# Mutating a minibinder against an NAD(P)H-dependent oxidoreductase

The target is an NAD(P)H-dependent oxidoreductase, or one domain of it. Its site spans helices and neighboring loops, mixing hydrophobic and polar side chains.

Target sequence: MKILALCGSLRPESSNMSILKTIQTWLPDGVQYEIYDNIGLLPHFDPTFNHEDVPGEVVRFRRLIANADGVIICTPEYVFGLPGSLKNALDWTASSGEFNEKPVAIITASSSGENAHASLKIIMNVLTSHVPDTSTLLISYIRTKINSQSQITDAETIDKLHSVLQSFLQHISGKLPN

Starting 66-residue minibinder: SEERERLLRLRVRRFLELLRKELEERGEDLSDEEIIEAIKTFFRRNFGFFAVWDRFEEIIREVVAE

Modelled complex:
Amino acid sequence: MKILALCGSLRPESSNMSILKTIQTWLPDGVQYEIYDNIGLLPHFDPTFNHEDVPGEVVRFRRLIANADGVIICTPEYVFGLPGSLKNALDWTASSGEFNEKPVAIITASSSGENAHASLKIIMNVLTSHVPDTSTLLISYIRTKINSQSQITDAETIDKLHSVLQSFLQHISGKLPN
Amino acid sequence: SEERERLLRLRVRRFLELLRKELEERGEDLSDEEIIEAIKTFFRRNFGFFAVWDRFEEIIREVVAE
Repeated sequence: MKILALCGSLRPESSNMSILKTIQTWLPDGVQYEIYDNIGLLPHFDPTFNHEDVPGEVVRFRRLIANADGVIICTPEYVFGLPGSLKNALDWTASSGEFNEKPVAIITASSSGENAHASLKIIMNVLTSHVPDTSTLLISYIRTKINSQSQITDAETIDKLHSVLQSFLQHISGKLPN
Repeated sequence: SEERERLLRLRVRRFLELLRKELEERGEDLSDEEIIEAIKTFFRRNFGFFAVWDRFEEIIREVVAE
């Protein structure tokens, strides 16, 4: 099982990165887990690119998604929306289809995050990803729930993240609860 | 290209399914023209690069007519 993680924040010390690194420690043995590190280096989306002219880092990014059994997206909200880097990355896949039928988990962790969370759920569904509600989580007031050592300290948040992860892993495995 | 148009149709169909589900849950009904306008608005806002394609509106109308 291969899981690709996308962080919407470019800051190395972000709460969203802390969440993705914490999830890594909860994964079962044998799960391959990669946090994509070049989202800020993807060129600005250009819809005029044909198949043969697509930039190399975009080809690599698309290949990572295509080869993943599931994708976790963990993002803040910037100015009532998705970070520009994340939206740009998703644009590169909308015309090529790597998210088609892809299991996706969505975690939005921000001060509020309501608008980014709602928008991302719709966008990933329109990309025909598989995003059940049980694989989505909005975490508001994230800075009160992570300590200065990048550890999640809020018990309810920990429980909800475990639930999202279990729903996501079950969705990848094709096992549905009765 | 043919692949680009196929993906646009897939995306429009999926959005239309989500929109119709939401309208049913709210007990609301929209005309086909109102639905077409909602789809155009969503795609201009979130996938604006589709909106510059020659057949953008035509494909939306074809999907809604299905």

All structures and binding outcomes here are computational predictions, not measurements. Each candidate is made from and compared with the parent sequence, the best design so far. Mutations always belong to the binder, and the residues it contacts belong to the target.

## R11Y+E28I+F42W

Problem: In helix 1, R11 hydrogen-bonds to target N100 and the A94 and L127 backbones. In helix 2, F42 touches target I122 and V126. Loop residue E28 has no stable contact. Is R11Y+E28I+F42W expected to increase affinity?

Solution: Yes, a large increase is expected, and this becomes the parent sequence. Y11 keeps the A94 bond and lies against target A94, V126 and L127; W42 adds I123; I28 makes no lasting contact. The aromatic rings may cover this hydrophobic patch better, though no mutation is isolated.

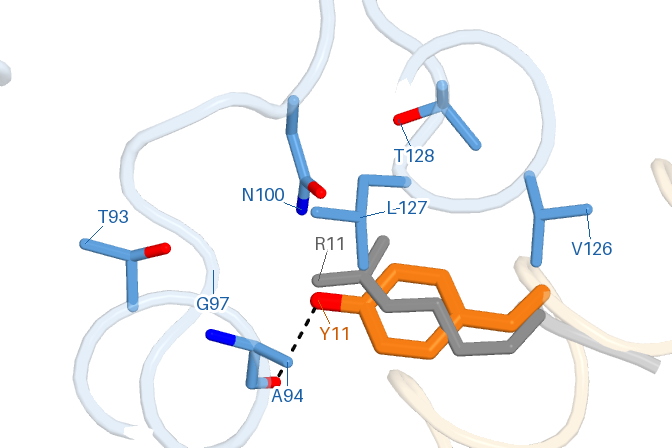
R11Y (old side chain gray, new orange) near target A94, V126 and L127 (blue). Here and below, any dashes link polar atoms that lie close in one sampled model; the discussion ignores those that don't recur across predictions.

## Y11R+W42F+N46D

Problem: Y11 and W42 cover that patch, while N46 in helix 2 makes a backbone hydrogen bond to target K87. Is Y11R+W42F+N46D deleterious to binding?

Solution: Yes, it is predicted to be strongly deleterious. No reliable bound structure emerges to explain why.

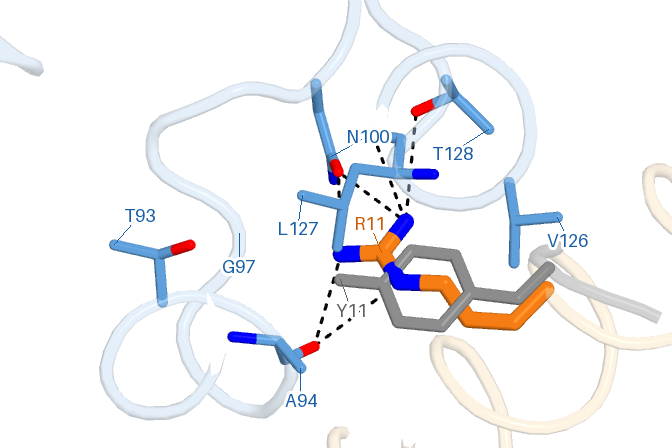
Y11R near target A94, N100 and L127.

## L10M

Problem: L10 in helix 1 grazes target N100 and T128. Is the L10M candidate worse at binding than the parent sequence?

Solution: No, it is predicted to be better and is carried forward. M10 rests against target N100, probably because its longer, flexible side chain reaches farther.

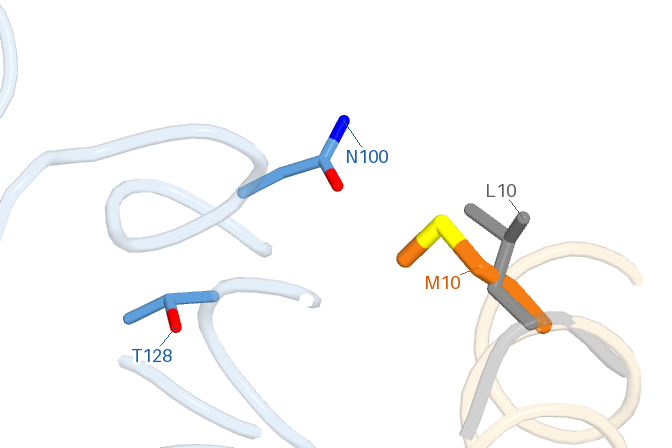
L10M beside target N100 and T128.

## Y11I+W42V+N46T

Problem: Y11 bonds to target A94, W42 covers I122, I123 and V126, and N46 bonds to K87. Is Y11I+W42V+N46T expected to increase affinity?

Solution: No; a large decrease is expected. The binder's placement is uncertain, but small, β-branched residues plausibly cannot replace the rings.

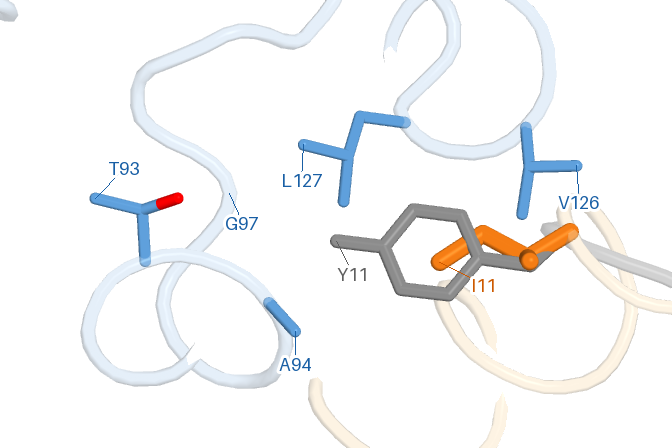
Y11I near target A94, V126 and L127.

## F15L+N46R

Problem: F15 in helix 1 touches target I122 and V126, and N46 bonds to K87. Is F15L+N46R deleterious to binding?

Solution: Yes, the predicted harm is large. L15 keeps only V126, and R46 trades K87 for I123, which binder F47 loses. Bulky arginine may disturb the adjoining binder loop.

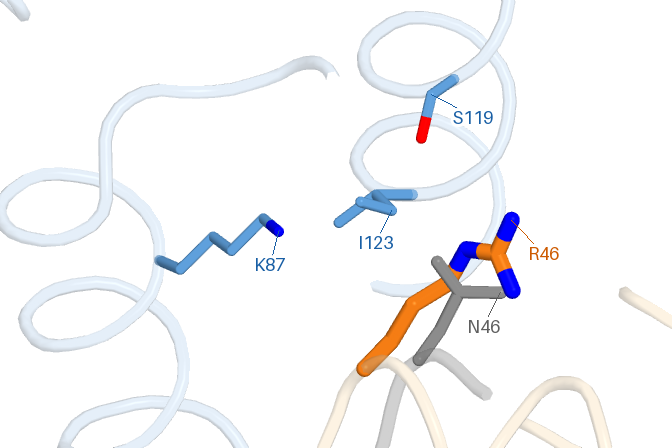
N46R near target K87, S119 and I123.

## Y11L+F47H

Problem: Y11 and loop residue F47 both touch target A94 and L127, and F47 also meets I123. Does Y11L+F47H bind worse than the parent sequence?

Solution: Yes, its modelled binding is far worse. The binder shifts, L11 retains only V126, and H47 loses I123. Leucine's lack of a hydroxyl and histidine's polarity may both contribute.

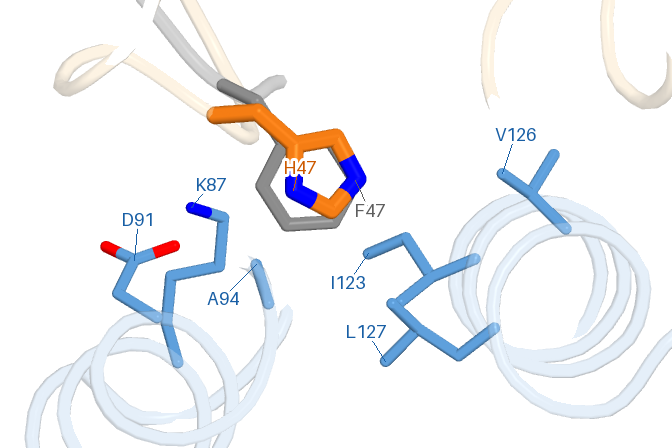
F47H near target A94, I123 and L127.

## L7N+Y11Q+R14S

Problem: Along helix 1, L7 touches target S96 and G97, and Y11 bonds to A94. R14 forms a salt bridge with target E101 and hydrogen-bonds to N100 and the V126 and L127 backbones. Is L7N+Y11Q+R14S expected to increase affinity?

Solution: No; a large decrease is expected. N7 bonds to target S95 and N100, Q11 to A94, and S14 to N125. These bonds apparently cannot make up for the lost ring and arginine network.

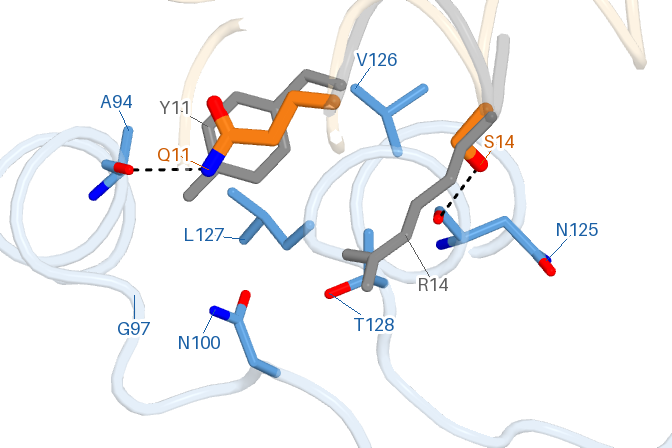
R14S and Y11Q near target A94, N125 and V126.

## E3R+I35M

Problem: Neither E3 in helix 1 nor I35 in helix 2 consistently touches the target. Is E3R+I35M deleterious to binding?

Solution: No, it is predicted to be neutral, and the parent sequence stays. M35 has no stable contact, while R3 bonds to the target S96 backbone, perhaps merely replacing water.

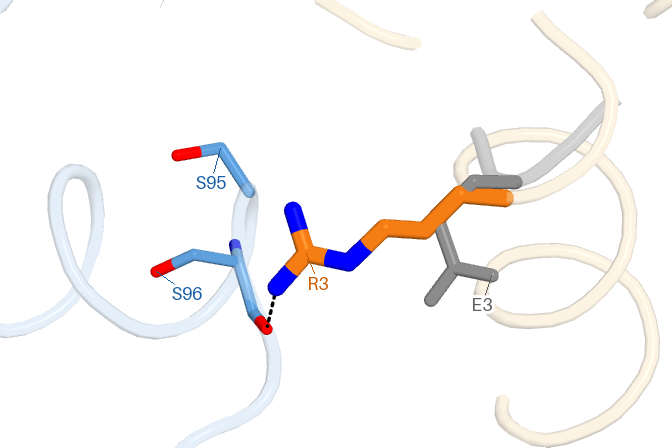
E3R beside target S95 and S96.

## E17R

Problem: E17 in helix 1 has no lasting target contact. Does E17R bind worse than the parent sequence?

Solution: No, it is computed to be equivalent and is not kept. R17 also finds no partner, which likely makes the charge reversal harmless.

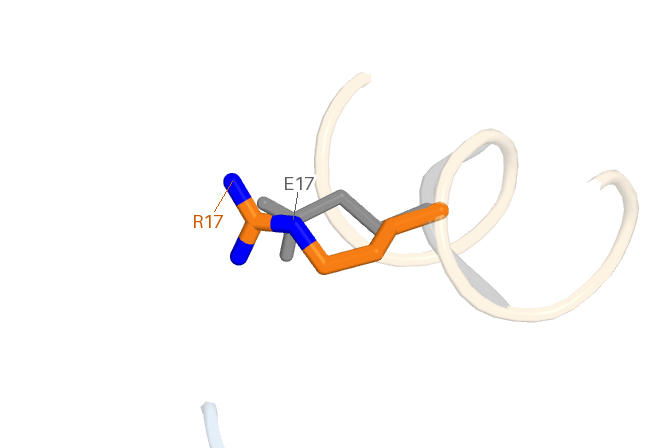
E17R, with no target residue close enough to draw.

## R14Y+F47V

Problem: R14 pairs with target E101, and F47 rests against A94, I123 and L127. Is R14Y+F47V expected to increase affinity?

Solution: No; a steep decrease is expected. No dependable structure results, but losing both a positive charge and hydrophobic bulk is a plausible cause.

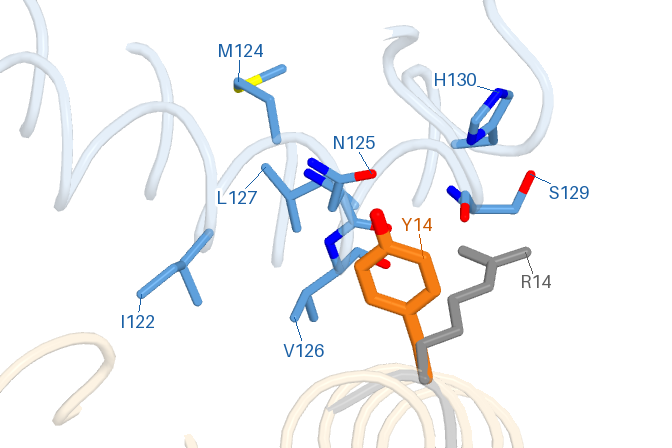
R14Y, laid onto the parent's pose, near target N125, V126 and S129.

## L7R+R14P+N46H

Problem: L7 touches target S96 and G97, R14 pairs with E101, and N46 bonds to K87. Is L7R+R14P+N46H deleterious to binding?

Solution: Yes, it is predicted to be severely deleterious. The binder cannot be placed reliably; proline may disrupt helix 1, though its effect is not isolated.

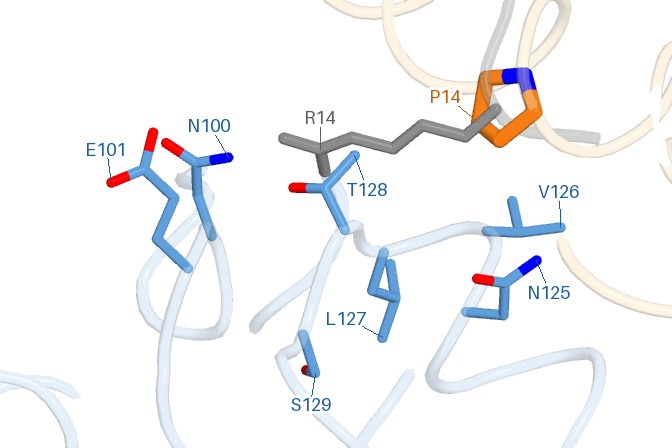
R14P near target N100, E101 and V126.

## I35M

Problem: I35 makes no persistent target contact. Does I35M alone bind worse than the parent sequence?

Solution: No, predicted binding is equivalent, and it is not kept. M35 likewise appears to lie outside the interface.

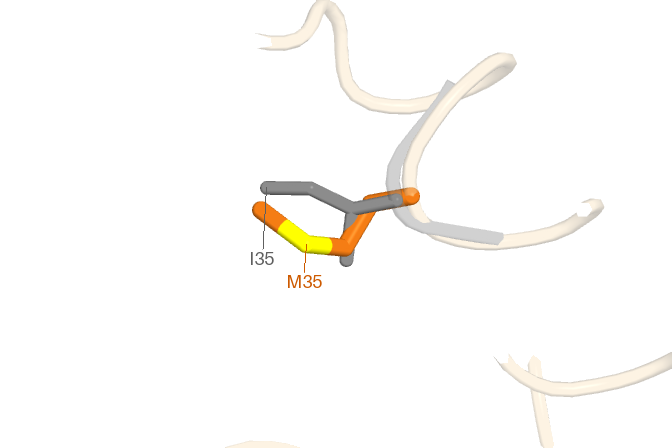
I35M, with no target residue near enough to show.

## L7W+Y11M

Problem: L7 meets target S96 and G97, while Y11 covers A94, V126 and L127. Is L7W+Y11M expected to increase affinity?

Solution: No; a large decrease is expected. W7 touches target G97 and N100, while M11 loses L127 and the A94 bond. Binder M10 and R14 lose N100, and the E101 salt bridge breaks, perhaps through crowding by tryptophan.

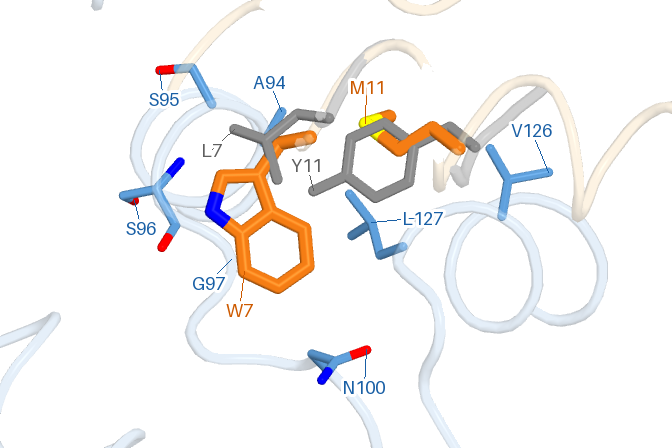
L7W and Y11M near target A94, G97 and N100.

## N46D

Problem: N46 makes a backbone hydrogen bond to target K87. Is N46D alone deleterious to binding?

Solution: Yes, the computed loss is large. The bond survives, so contacts do not explain it. A negative charge may be costly to bury here, even near a lysine.

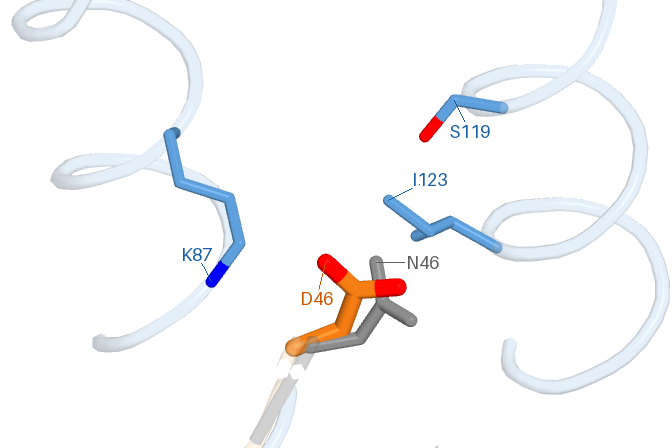
N46D near target K87, S119 and I123.

## L18F

Problem: L18 in helix 1 touches target N125. Does L18F bind worse than the parent sequence?

Solution: No, it is modelled as equivalent and is not kept. F18 touches target I122 instead, apparently an even trade.

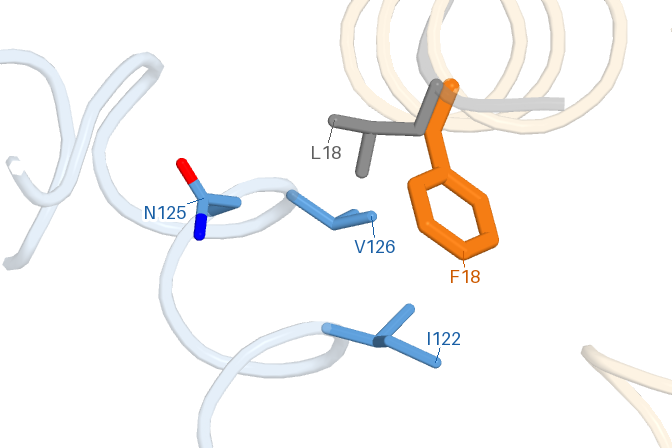
L18F beside target I122, N125 and V126.

## L7F+F15R+F49Y

Problem: L7 touches target S96 and G97, and F15 meets I122 and V126. F49 in helix 3 nestles among target F45, P47, D91, A94 and S95. Is L7F+F15R+F49Y expected to increase affinity?

Solution: No; a sharp decrease is expected. The binder moves, F7 and R15 lack stable contacts, and Y49 keeps only A94. The added charge and hydroxyl may suit these largely nonpolar spots poorly.

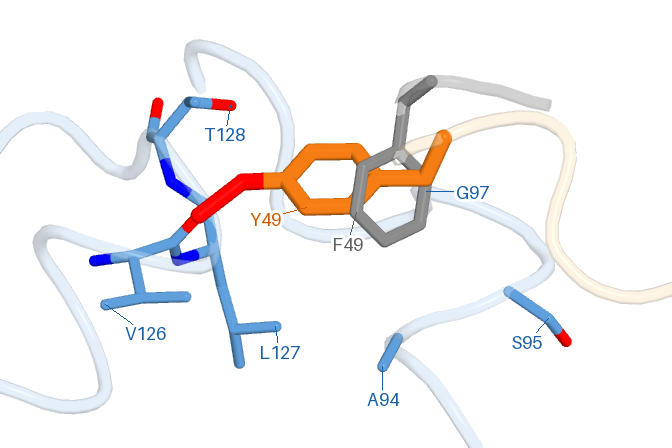
F49Y, with the old binder laid onto the new pose, near target A94 and S95.

## F15L+W53L

Problem: F15 touches target I122 and V126, while loop residue W53 has no consistent contact. Is F15L+W53L deleterious to binding?

Solution: No; it is predicted to be advantageous and becomes the parent sequence. L15 keeps V126, L53 has no stable partner, and binder R4 gains target P47. These contacts do not clearly explain the gain, but the result points to N46R as the likely liability in F15L+N46R.

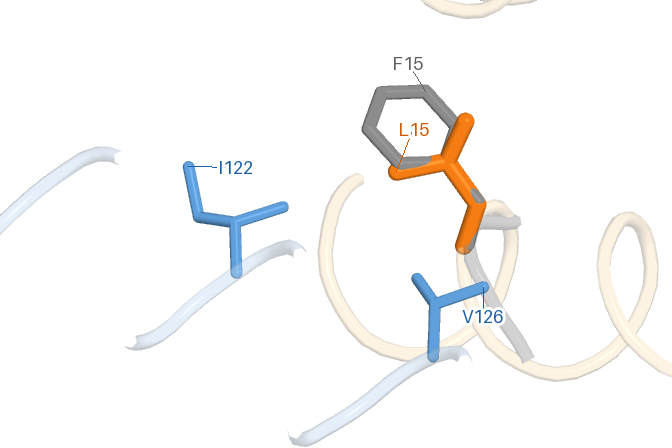
F15L beside target I122 and V126.

## M10E+W42F

Problem: M10 rests against target N100, and W42 covers I122, I123 and V126. Does M10E+W42F bind worse than the parent sequence?

Solution: Yes, it is predicted to be worse. E10 only brushes N100, while F42 keeps the same partners with a smaller ring. Looser packing at either position could be responsible.

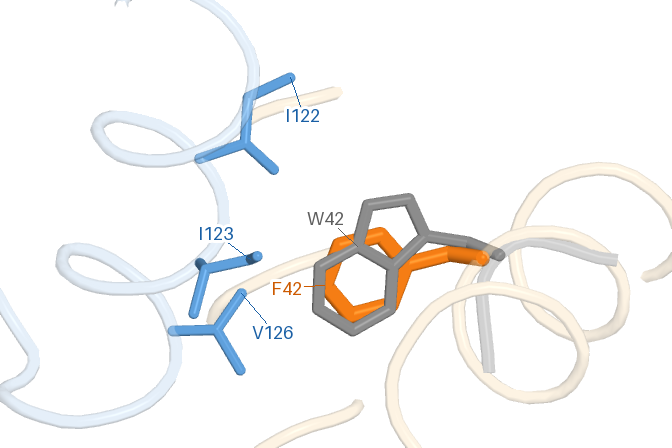
W42F beside target I122, I123 and V126.

## L10M+R11Y+F15L+E28I+F42W+W53L

The best design carries these mutations. Its interface is confidently modelled, and it is predicted to bind far better than the start.

Final sequence: SEERERLLRMYVRRLLELLRKELEERGIDLSDEEIIEAIKTWFRRNFGFFAVLDRFEEIIREVVAE

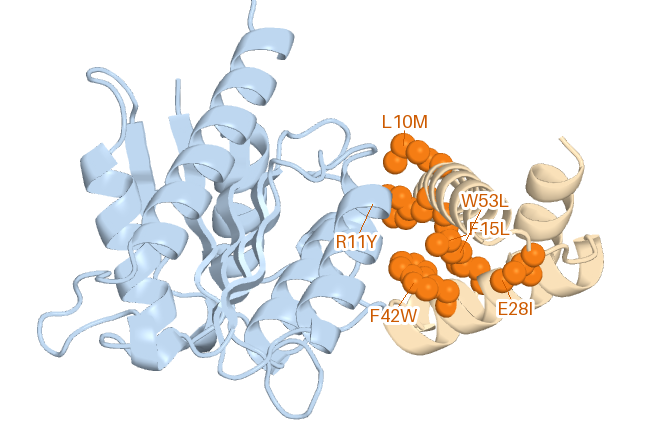
The final complex, with the target pale blue, the binder pale orange and mutated side chains as orange spheres.

The predictions favor aromatic coverage of target A94, I122, I123, V126 and L127 by binder Y11, W42 and F47, with Y11 also bonding to the A94 backbone and F49 reaching target F45 and P47. Around this core, they favor methionine at 10 against target N100, arginine at 14 for E101 and nearby backbone, and neutral asparagine at 46. Leucine suffices at 15, and the mutations tried at 3, 17, 18 and 35 matter little.

They disfavor aspartate at 46 most clearly. Combined mutations also argue against replacing the core rings with smaller or more polar groups, giving up R14 or N46, or placing a charge at 10 or 15.